A minibinder against a Mytilus SGNH hydrolase-type esterase domain

The target was an SGNH hydrolase-type esterase domain-containing protein from the mussel Mytilus, possibly just one domain of it. The site was a largely hydrophobic surface of strands, helix and loops, met by the first two helices of an 89-residue binder. All structures and binding effects here are model predictions, and experiments might show otherwise.

Target: MEKSLYGKNLHVTLLGHSLIRRLNRFMNSCDGFDNLRLLKSNFLINCRAQGGLTVARLAQQKQLCTFRYHPHIIVLQIGGNDAASRRTNASQIAQDIFAFPMYILYDLSVNHVIIEQLLYRSESVTYGGYNDKVIQIKTPLPEKIKEHDENAISFLAQP

Starting binder: MSEVLREYIAEVFGLTFEAMAEDSSEEAIRIPADALGNAFKIVELFERGEISEEVLERMIEIARKARGSGVKDYLRALEEVYEELEKII

This is the structural model for those sequences.
């Protein structure tokens, strides 16, 4: 993609679950912190959050990706609720996390997707093997994304 | 997108989101939320040519060193870099 990000205001949608919900609440309740203190002539920051949101639900309920203003950038904070279920398959979750940004880029014509990496969690509050599952999900993603569309996708991952 | 900018997004945004997740209280979210806004501002400044690749590389290094040392040290180091940039813009 050859387009510059500067010179026009950029619409950014943060899409996710509990972390994005908490951030959105803070931005709406703290005087002077709307839009993350960014000039609206440069960025317009919107949050869309649903508790318990999974990539599987997003793939099934595409109306959740109907945006009032077309975003140039989507930041995805998602996959943790998929991994938190003991019944879900790590390979399928990884495929969903890879496939959904493709839908965003090509079908929704969004310019750039930033994928937040799944974070490790205490297994005392999740389950034994949760962090091994997270590793299985995130390990193949950087290479798949780089091979497919590295200029339009940024993955927030530690190799 | 430049290679350094892509690496900056991967490392710095990544640790900033981790910092937001570390303590979910409303009072604790102010500092990492401010850091997230600053991270977007640095992308803008870089794309406008107002800061250099060396600044991005410094922030990447801060993020990598913090990976084992702690979120508070990371956030403080980022605030110091941002404060210095405001003096020279």
């Amino acid at each position: 993609m050859e387009k510059s990000l500067y010179g026009k205001n950029l619409h950014v949608t943060l899409l996710g679950h509990s972390l994005i919900r908490r951030l959105n609440r803070f931005m709406n309740s703290c005087d002077g912190f709307d839009n993350l203190r960014l000039l609206k002539s440069n960025f317009l920051i919107n949050c869309r959050a649903q508790g318990g949101l999974t990539v599987a639900r997003l793939a099934q309920q595409k109306q959740l990706c109907t945006f009032r203003y077309h975003p140039h950038i989507i930041v995805l904070q998602i996959g943790g609720n998929d991994a938190a279920s003991r019944r879900t398959n790590a390979s399928q979750i990884a495929q969903d996390i890879f496939a959904f940004p493709m839908y965003i880029l090509y079908d929704l014509s969004v310019n750039h997707v930033i994928i937040e990496q799944l974070l490790y969690r205490s297994e005392s509050v999740t389950y034994g093997g949760y962090n091994d599952k997270v590793i299985q999900i995130k390990t193949p993603l950087p290479e798949k994304i780089k091979e497919h569309d590295e200029n339009a996708i940024s993955f927030l991952a530690q190799p | 997108m430049s290679e350094v900018l892509r690496e900056y997004i991967a490392e710095v945004f990544g640790l900033t989101f981790e910092a937001m997740a570390e303590d979910s209280s409303e009072e604790a979210i102010r500092i990492p939320a401010d850091a997230l806004g600053n991270a977007f501002k640095i992308v803008e400044l870089f794309e406008r040519g107002e800061i250099s690749e060396e600044v991005l590389e410094r922030m990447i290094e801060i993020a990598r060193k913090a990976r084992g040392s702690g979120v508070k040290d990371y956030l403080r180091a980022l605030e110091e870099v941002y404060e210095e940039l405001e003096k020279i813009i």

Binder helix 1 lay against the target's Ile114, Leu156 and Leu19, while helix 2 ran from the target's Phe26 and Phe33 to Val12 and Phe43. Each mutant was made from, and compared with, the best design so far, called the template.

1. Swapping in E26G/A33P/D34N left a far weaker predicted binder, with no reliable pose. In the template, binder Ala33 had rested on the target's Phe26 and Phe33, and Asp34 had formed a salt bridge with target Arg37. Glycine and proline can both destabilize a helix, so together they may have unsettled helix 2, but no single edit could be blamed.

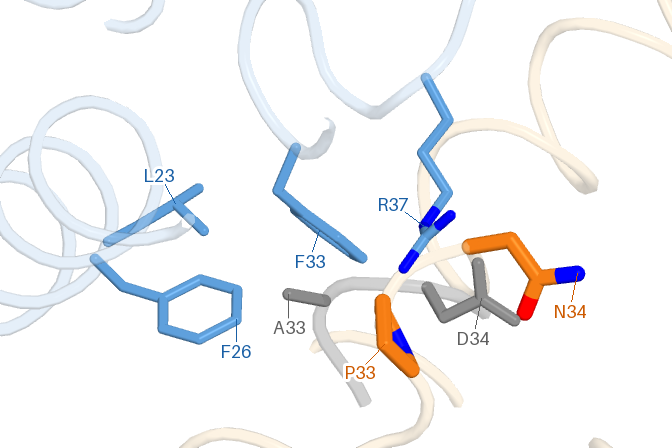
A33P and D34N, laid onto the template's pose near target Phe26, Phe33 and Arg37, with old side chains gray, new ones orange and target residues blue. Throughout, dashed lines are the polar contacts of just the one model drawn; the text follows the consensus of the predictions, so the two can differ.

2. The R30K/L36F/F40Y mutant's predicted binding fell far below the template's, and it could not be placed with confidence. Binder Phe40 had sat among the target's Val12, Leu36, Leu38 and Phe43, with binder Leu36 alongside. Adding a hydroxyl and a neighboring ring may have crowded this greasy patch, though the lysine could also have contributed.

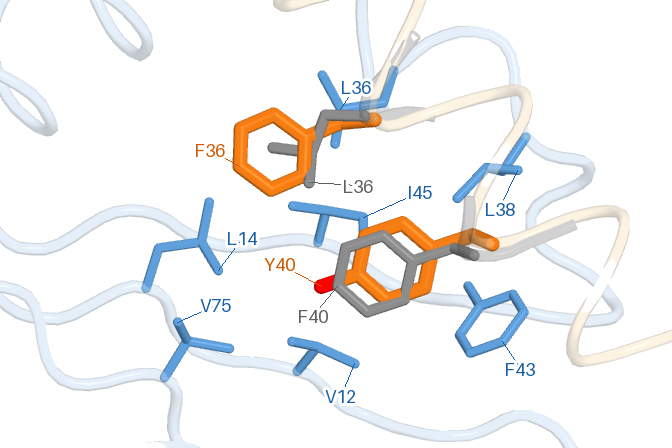
F40Y and L36F, laid onto the template's pose near target Val12, Leu36, Leu38 and Phe43.

3. Next came E26K/I29E/F40I, modelled as a much looser binder, again without a dependable pose. Binder Ile29 had lain against the target's Arg22, Leu23 and Phe26, where a carboxylate would probably be costly to bury. Isoleucine at 40 also offered less hydrophobic surface than the ring it replaced.

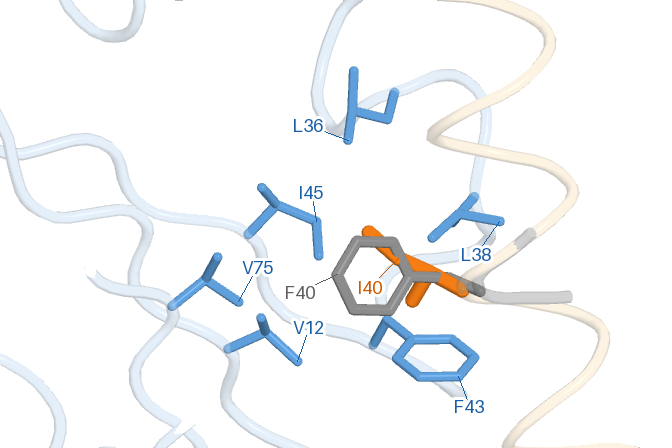
F40I with target Val12, Leu36, Leu38 and Phe43.

4. The binder with E26K/R30K/R67H was predicted to underperform the template badly. Its Lys26 only grazed the target, as the glutamate had. Binder Lys30 kept target Phe26 and added Phe33, and His67 reached target Pro159, while binder Phe40 lost target Leu36. These modest changes did not explain so large a drop.

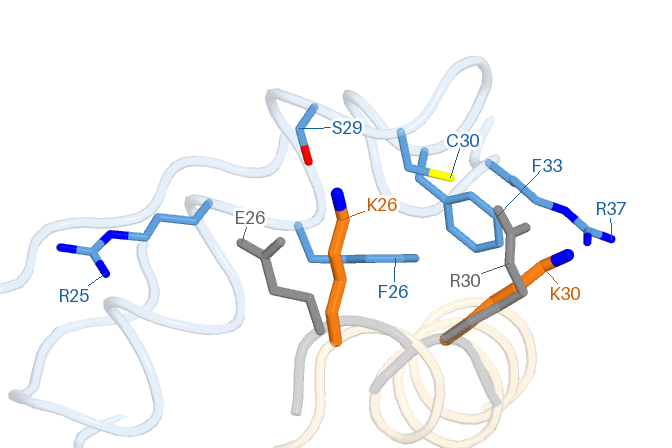
R30K and E26K with target Arg25, Phe26, Ser29 and Phe33.

5. Introducing T16I/I29M raised the predicted affinity, and this mutant became the template. Binder Met29 met the same target residues as the isoleucine (Arg22, Leu23 and Phe26), and its flexible chain may have fitted them better. Position 16 made no lasting contact either way, though isoleucine there might have firmed up the binder's fold. Elsewhere, binder Arg6, Ser24 and Glu26 gained hydrogen bonds to target Asn151, Arg22 and Ser29, respectively.

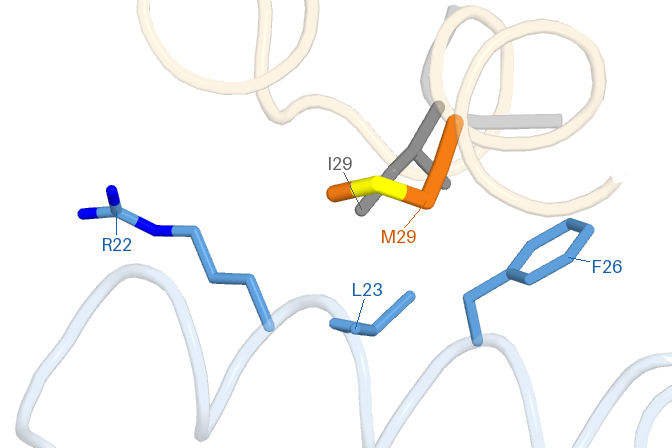
I29M with target Arg22, Leu23 and Phe26.

6. For A10S/K41R, the prediction was no real difference, and the template stayed. Binder Ser10 kept the main-chain hydrogen bond to target Ala157 and added side-chain bonds to the backbone of Phe155 and Ala157. These perhaps only replaced bonds to water. Binder Arg41, like the lysine, merely brushed the target.

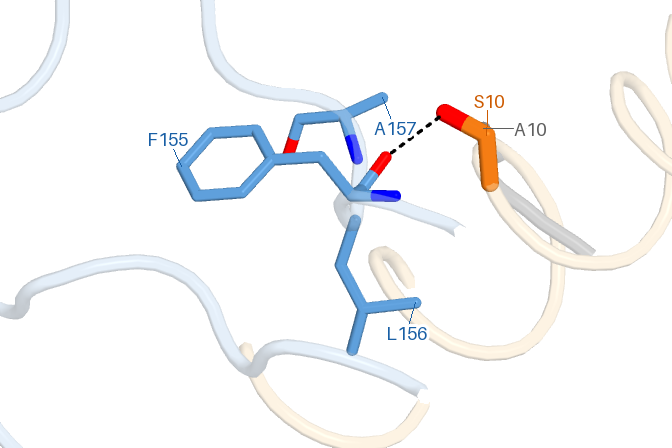
A10S with target Phe155, Leu156 and Ala157.

7. Swapping in L15F/E47L gave a weaker predicted binder. Binder position 15 stayed off the target, while Leu47 reached the target's Met1 and Leu5, where the glutamate had made no steady contact. The new contacts did not account for the loss; a chain end may simply be a poor anchor.

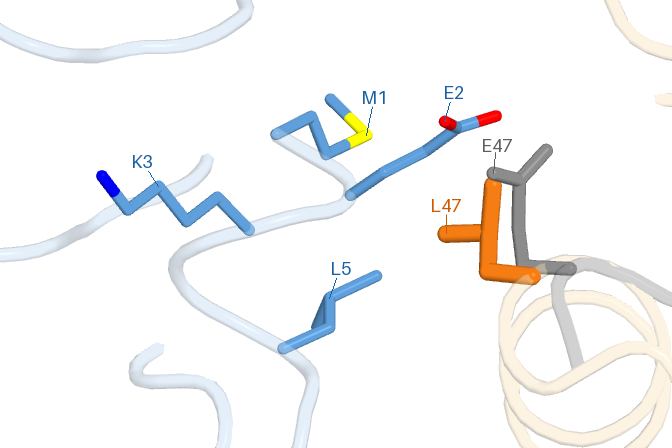
E47L with target Met1 and Leu5.

8. The A33L/D34N/E47Q mutant's computed binding fell short of the template's. Binder Leu33 met target Phe26 and Phe33, as the alanine had, but binder Met29 lost target Arg22, suggesting that the added bulk nudged the helix. Binder Asn34 reduced the salt bridge with target Arg37 to a hydrogen bond, and Gln47 touched target Met1.

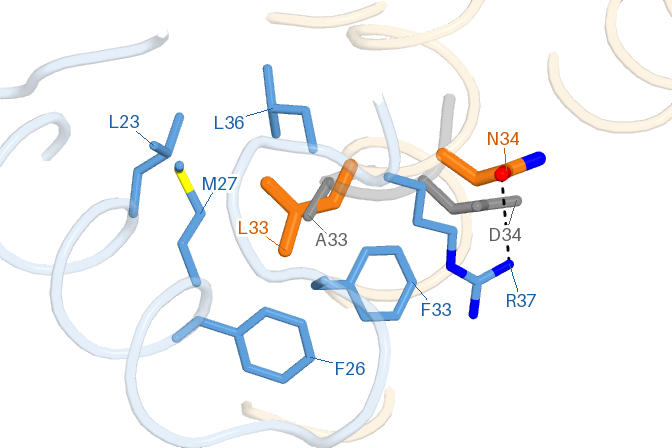
A33L and D34N with target Phe26, Phe33 and Arg37.

9. Then came A10R/E44K/Y82R, predicted to bind more tightly and carried forward as the template. Binder Glu44 had leaned on target Asn42 and Phe43. Lys44 instead hydrogen-bonded to the backbone of target Lys8 and Asn42 and lay against Leu10 and Phe43, plausibly because an amine suits backbone carbonyls that a carboxylate would repel. Binder Arg10 traded the main-chain bond to target Ala157 for packing on Leu156, and Arg82 stayed clear of the target. Binder Gly14 and Arg67 also gained hydrogen bonds, to target Gln117 and Leu156, so the credit could not be assigned to one edit.

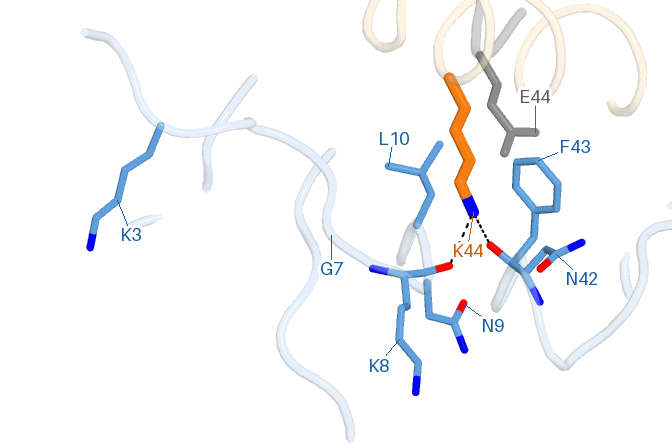
E44K with target Lys8, Leu10, Asn42 and Phe43.

10. The binder with R6T/F13A/F40V underperformed the template in the prediction, and its pose shifted. Binder Thr6 lost the arginine's hydrogen bonds to target Glu150 and Asn151, and Ala13 kept target Leu156 but lost Ile114. Binder Val40 held target Val12, exchanging Leu36 for Leu38 and Phe43. Binder Phe17 moved from target Val75 toward Leu119 and Tyr120, as though the smaller side chains no longer held the helices in place.

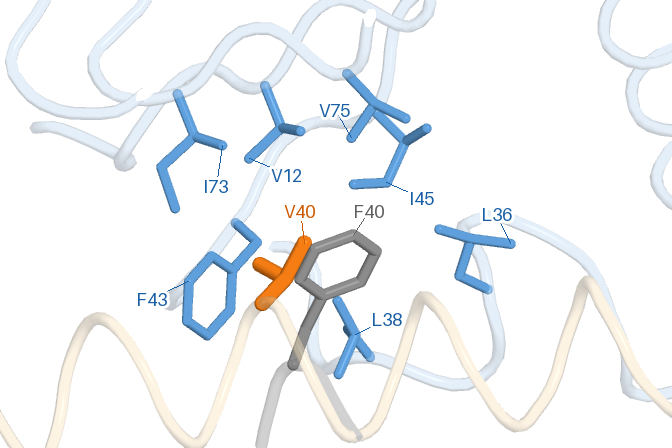
F40V with target Val12, Leu36, Leu38 and Phe43.

11. Introducing A21L/S24E kept the predicted affinity about level, so neither edit was retained. Binder Leu21 added target Leu19 to its contact with Leu119, and Glu24 made a backbone hydrogen bond with target Arg22 but no salt bridge. Binder Met20 meanwhile lost target Leu23, which may have offset any gain.

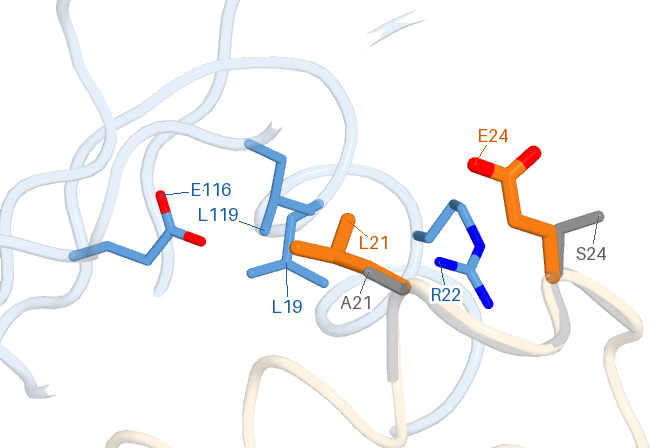
A21L and S24E with target Leu19, Arg22 and Leu119.

12. For A33P/E47R, the computed verdict was little change, and the template stood. Binder Pro33 kept target Phe26 and Phe33 and added Leu23, while Arg47 rested on target Tyr6 as the glutamate had. A compact, nonpolar proline thus seemed acceptable here, which argued against it being the sole cause of the loss in mutant 1.

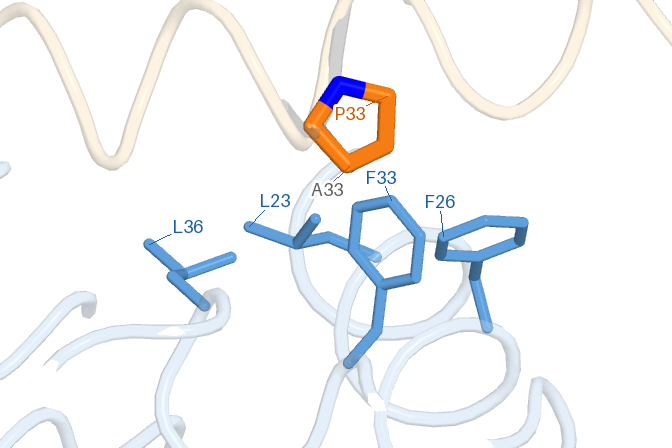
A33P with target Leu23, Phe26 and Phe33.

13. Swapping in R10S/D34N/V81L left an about equally good predicted binder, and the template was kept. Binder Ser10 replaced packing on target Leu156 with a hydrogen bond to the Phe155 backbone. Binder Asn34 held target Phe33 but lost Arg37, and Leu81 lay outside the interface. Neither the binder's Arg10 nor its salt bridge to target Arg37 appeared essential.

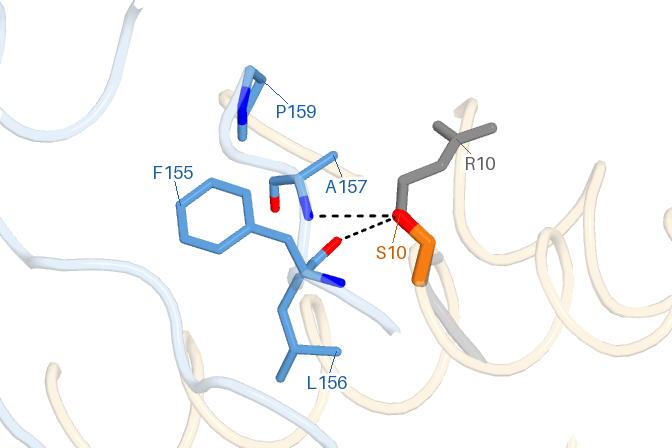
R10S with target Phe155, Leu156 and Ala157.

14. The E11D/M20F/E47K mutant's modelled binding paralleled the template's, and it was set aside. The shorter binder Asp11 lost the hydrogen bond to target Gln158, and Phe20 kept target Leu19 and Leu23 but lost a backbone bond to Arg22. Binder Lys47 gained a salt bridge with target Glu2, so gains and losses may have cancelled.

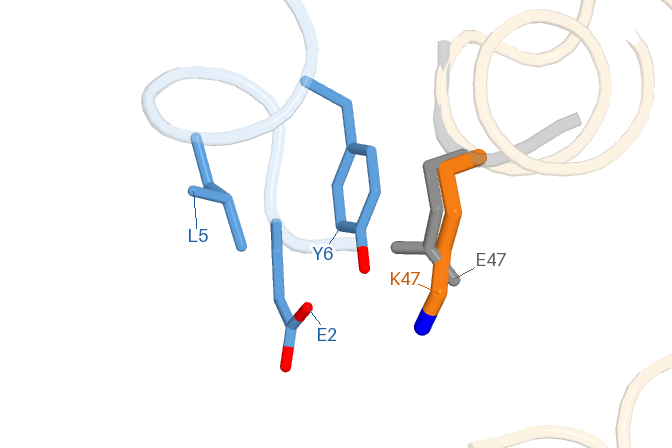
E47K with target Glu2, Leu5 and Tyr6.

15. With E18K/A33D/K44R, the binder was predicted to be looser than the template. Its Lys18 gave up the hydrogen bond to target Gln117 and touched Pro159 instead. Binder Asp33 lost target Phe33 and put a charge against Leu23 and Phe26, a likely penalty. Binder Arg44 behaved much like the lysine, although it bonded to the backbone of target Leu5 in place of Asn42.

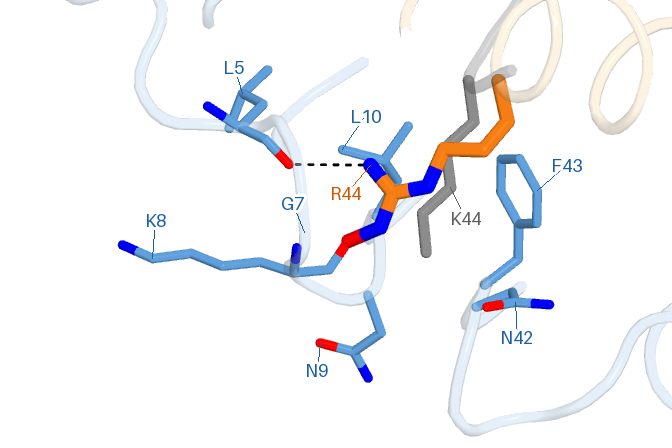
K44R with target Leu5, Lys8, Leu10 and Phe43.

The best design overall was mutant 9, carrying A10R/T16I/I29M/E44K/Y82R. It was predicted to bind far better than the starting design, with a confidently modelled interface.

Final binder: MSEVLREYIREVFGLIFEAMAEDSSEEAMRIPADALGNAFKIVKLFERGEISEEVLERMIEIARKARGSGVKDYLRALEEVREELEKII

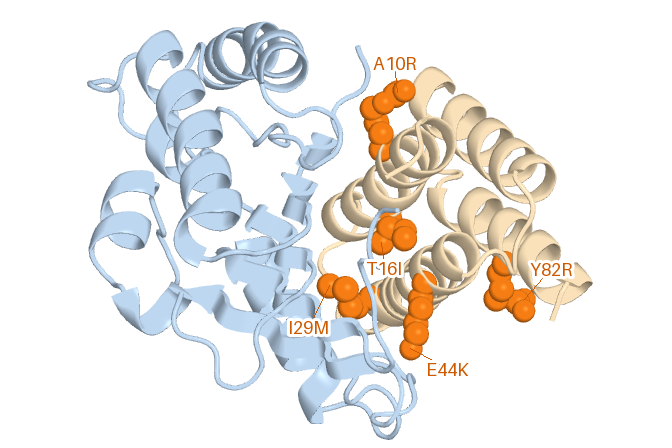
The final complex, with the target pale blue, the binder pale orange and side chains that differ from the start as orange spheres.

The predictions favored a continuous hydrophobic face on the binder, although edits always came in groups and single-position lessons remain inferences. On helix 1, the binder's Ile9, Phe13 and Phe17 covered the target's Ile114, Leu156 and Val75, and a large nonpolar residue at 20 covered target Leu19 and Leu23. On helix 2, the favored choices were methionine at 29 and a small nonpolar residue at 33, both against target Phe26, then leucine at 36 and phenylalanine at 40, against target Leu36.

Around that face, the models favored long polar side chains: binder Arg6 toward target Asn151, Glu18 toward target Gln117, and Lys44 toward the backbone of target Lys8 and Asn42. Binder position 10 took serine or arginine, and 47 took either charge. The changes to avoid, each seen only in weaker predicted binders, were acids at 29 or 33, bulk at 33 or 36, shrinking Phe13, and replacing Phe40, Glu26 or Arg30. Extra contacts at the rim did not by themselves signal better predicted binding.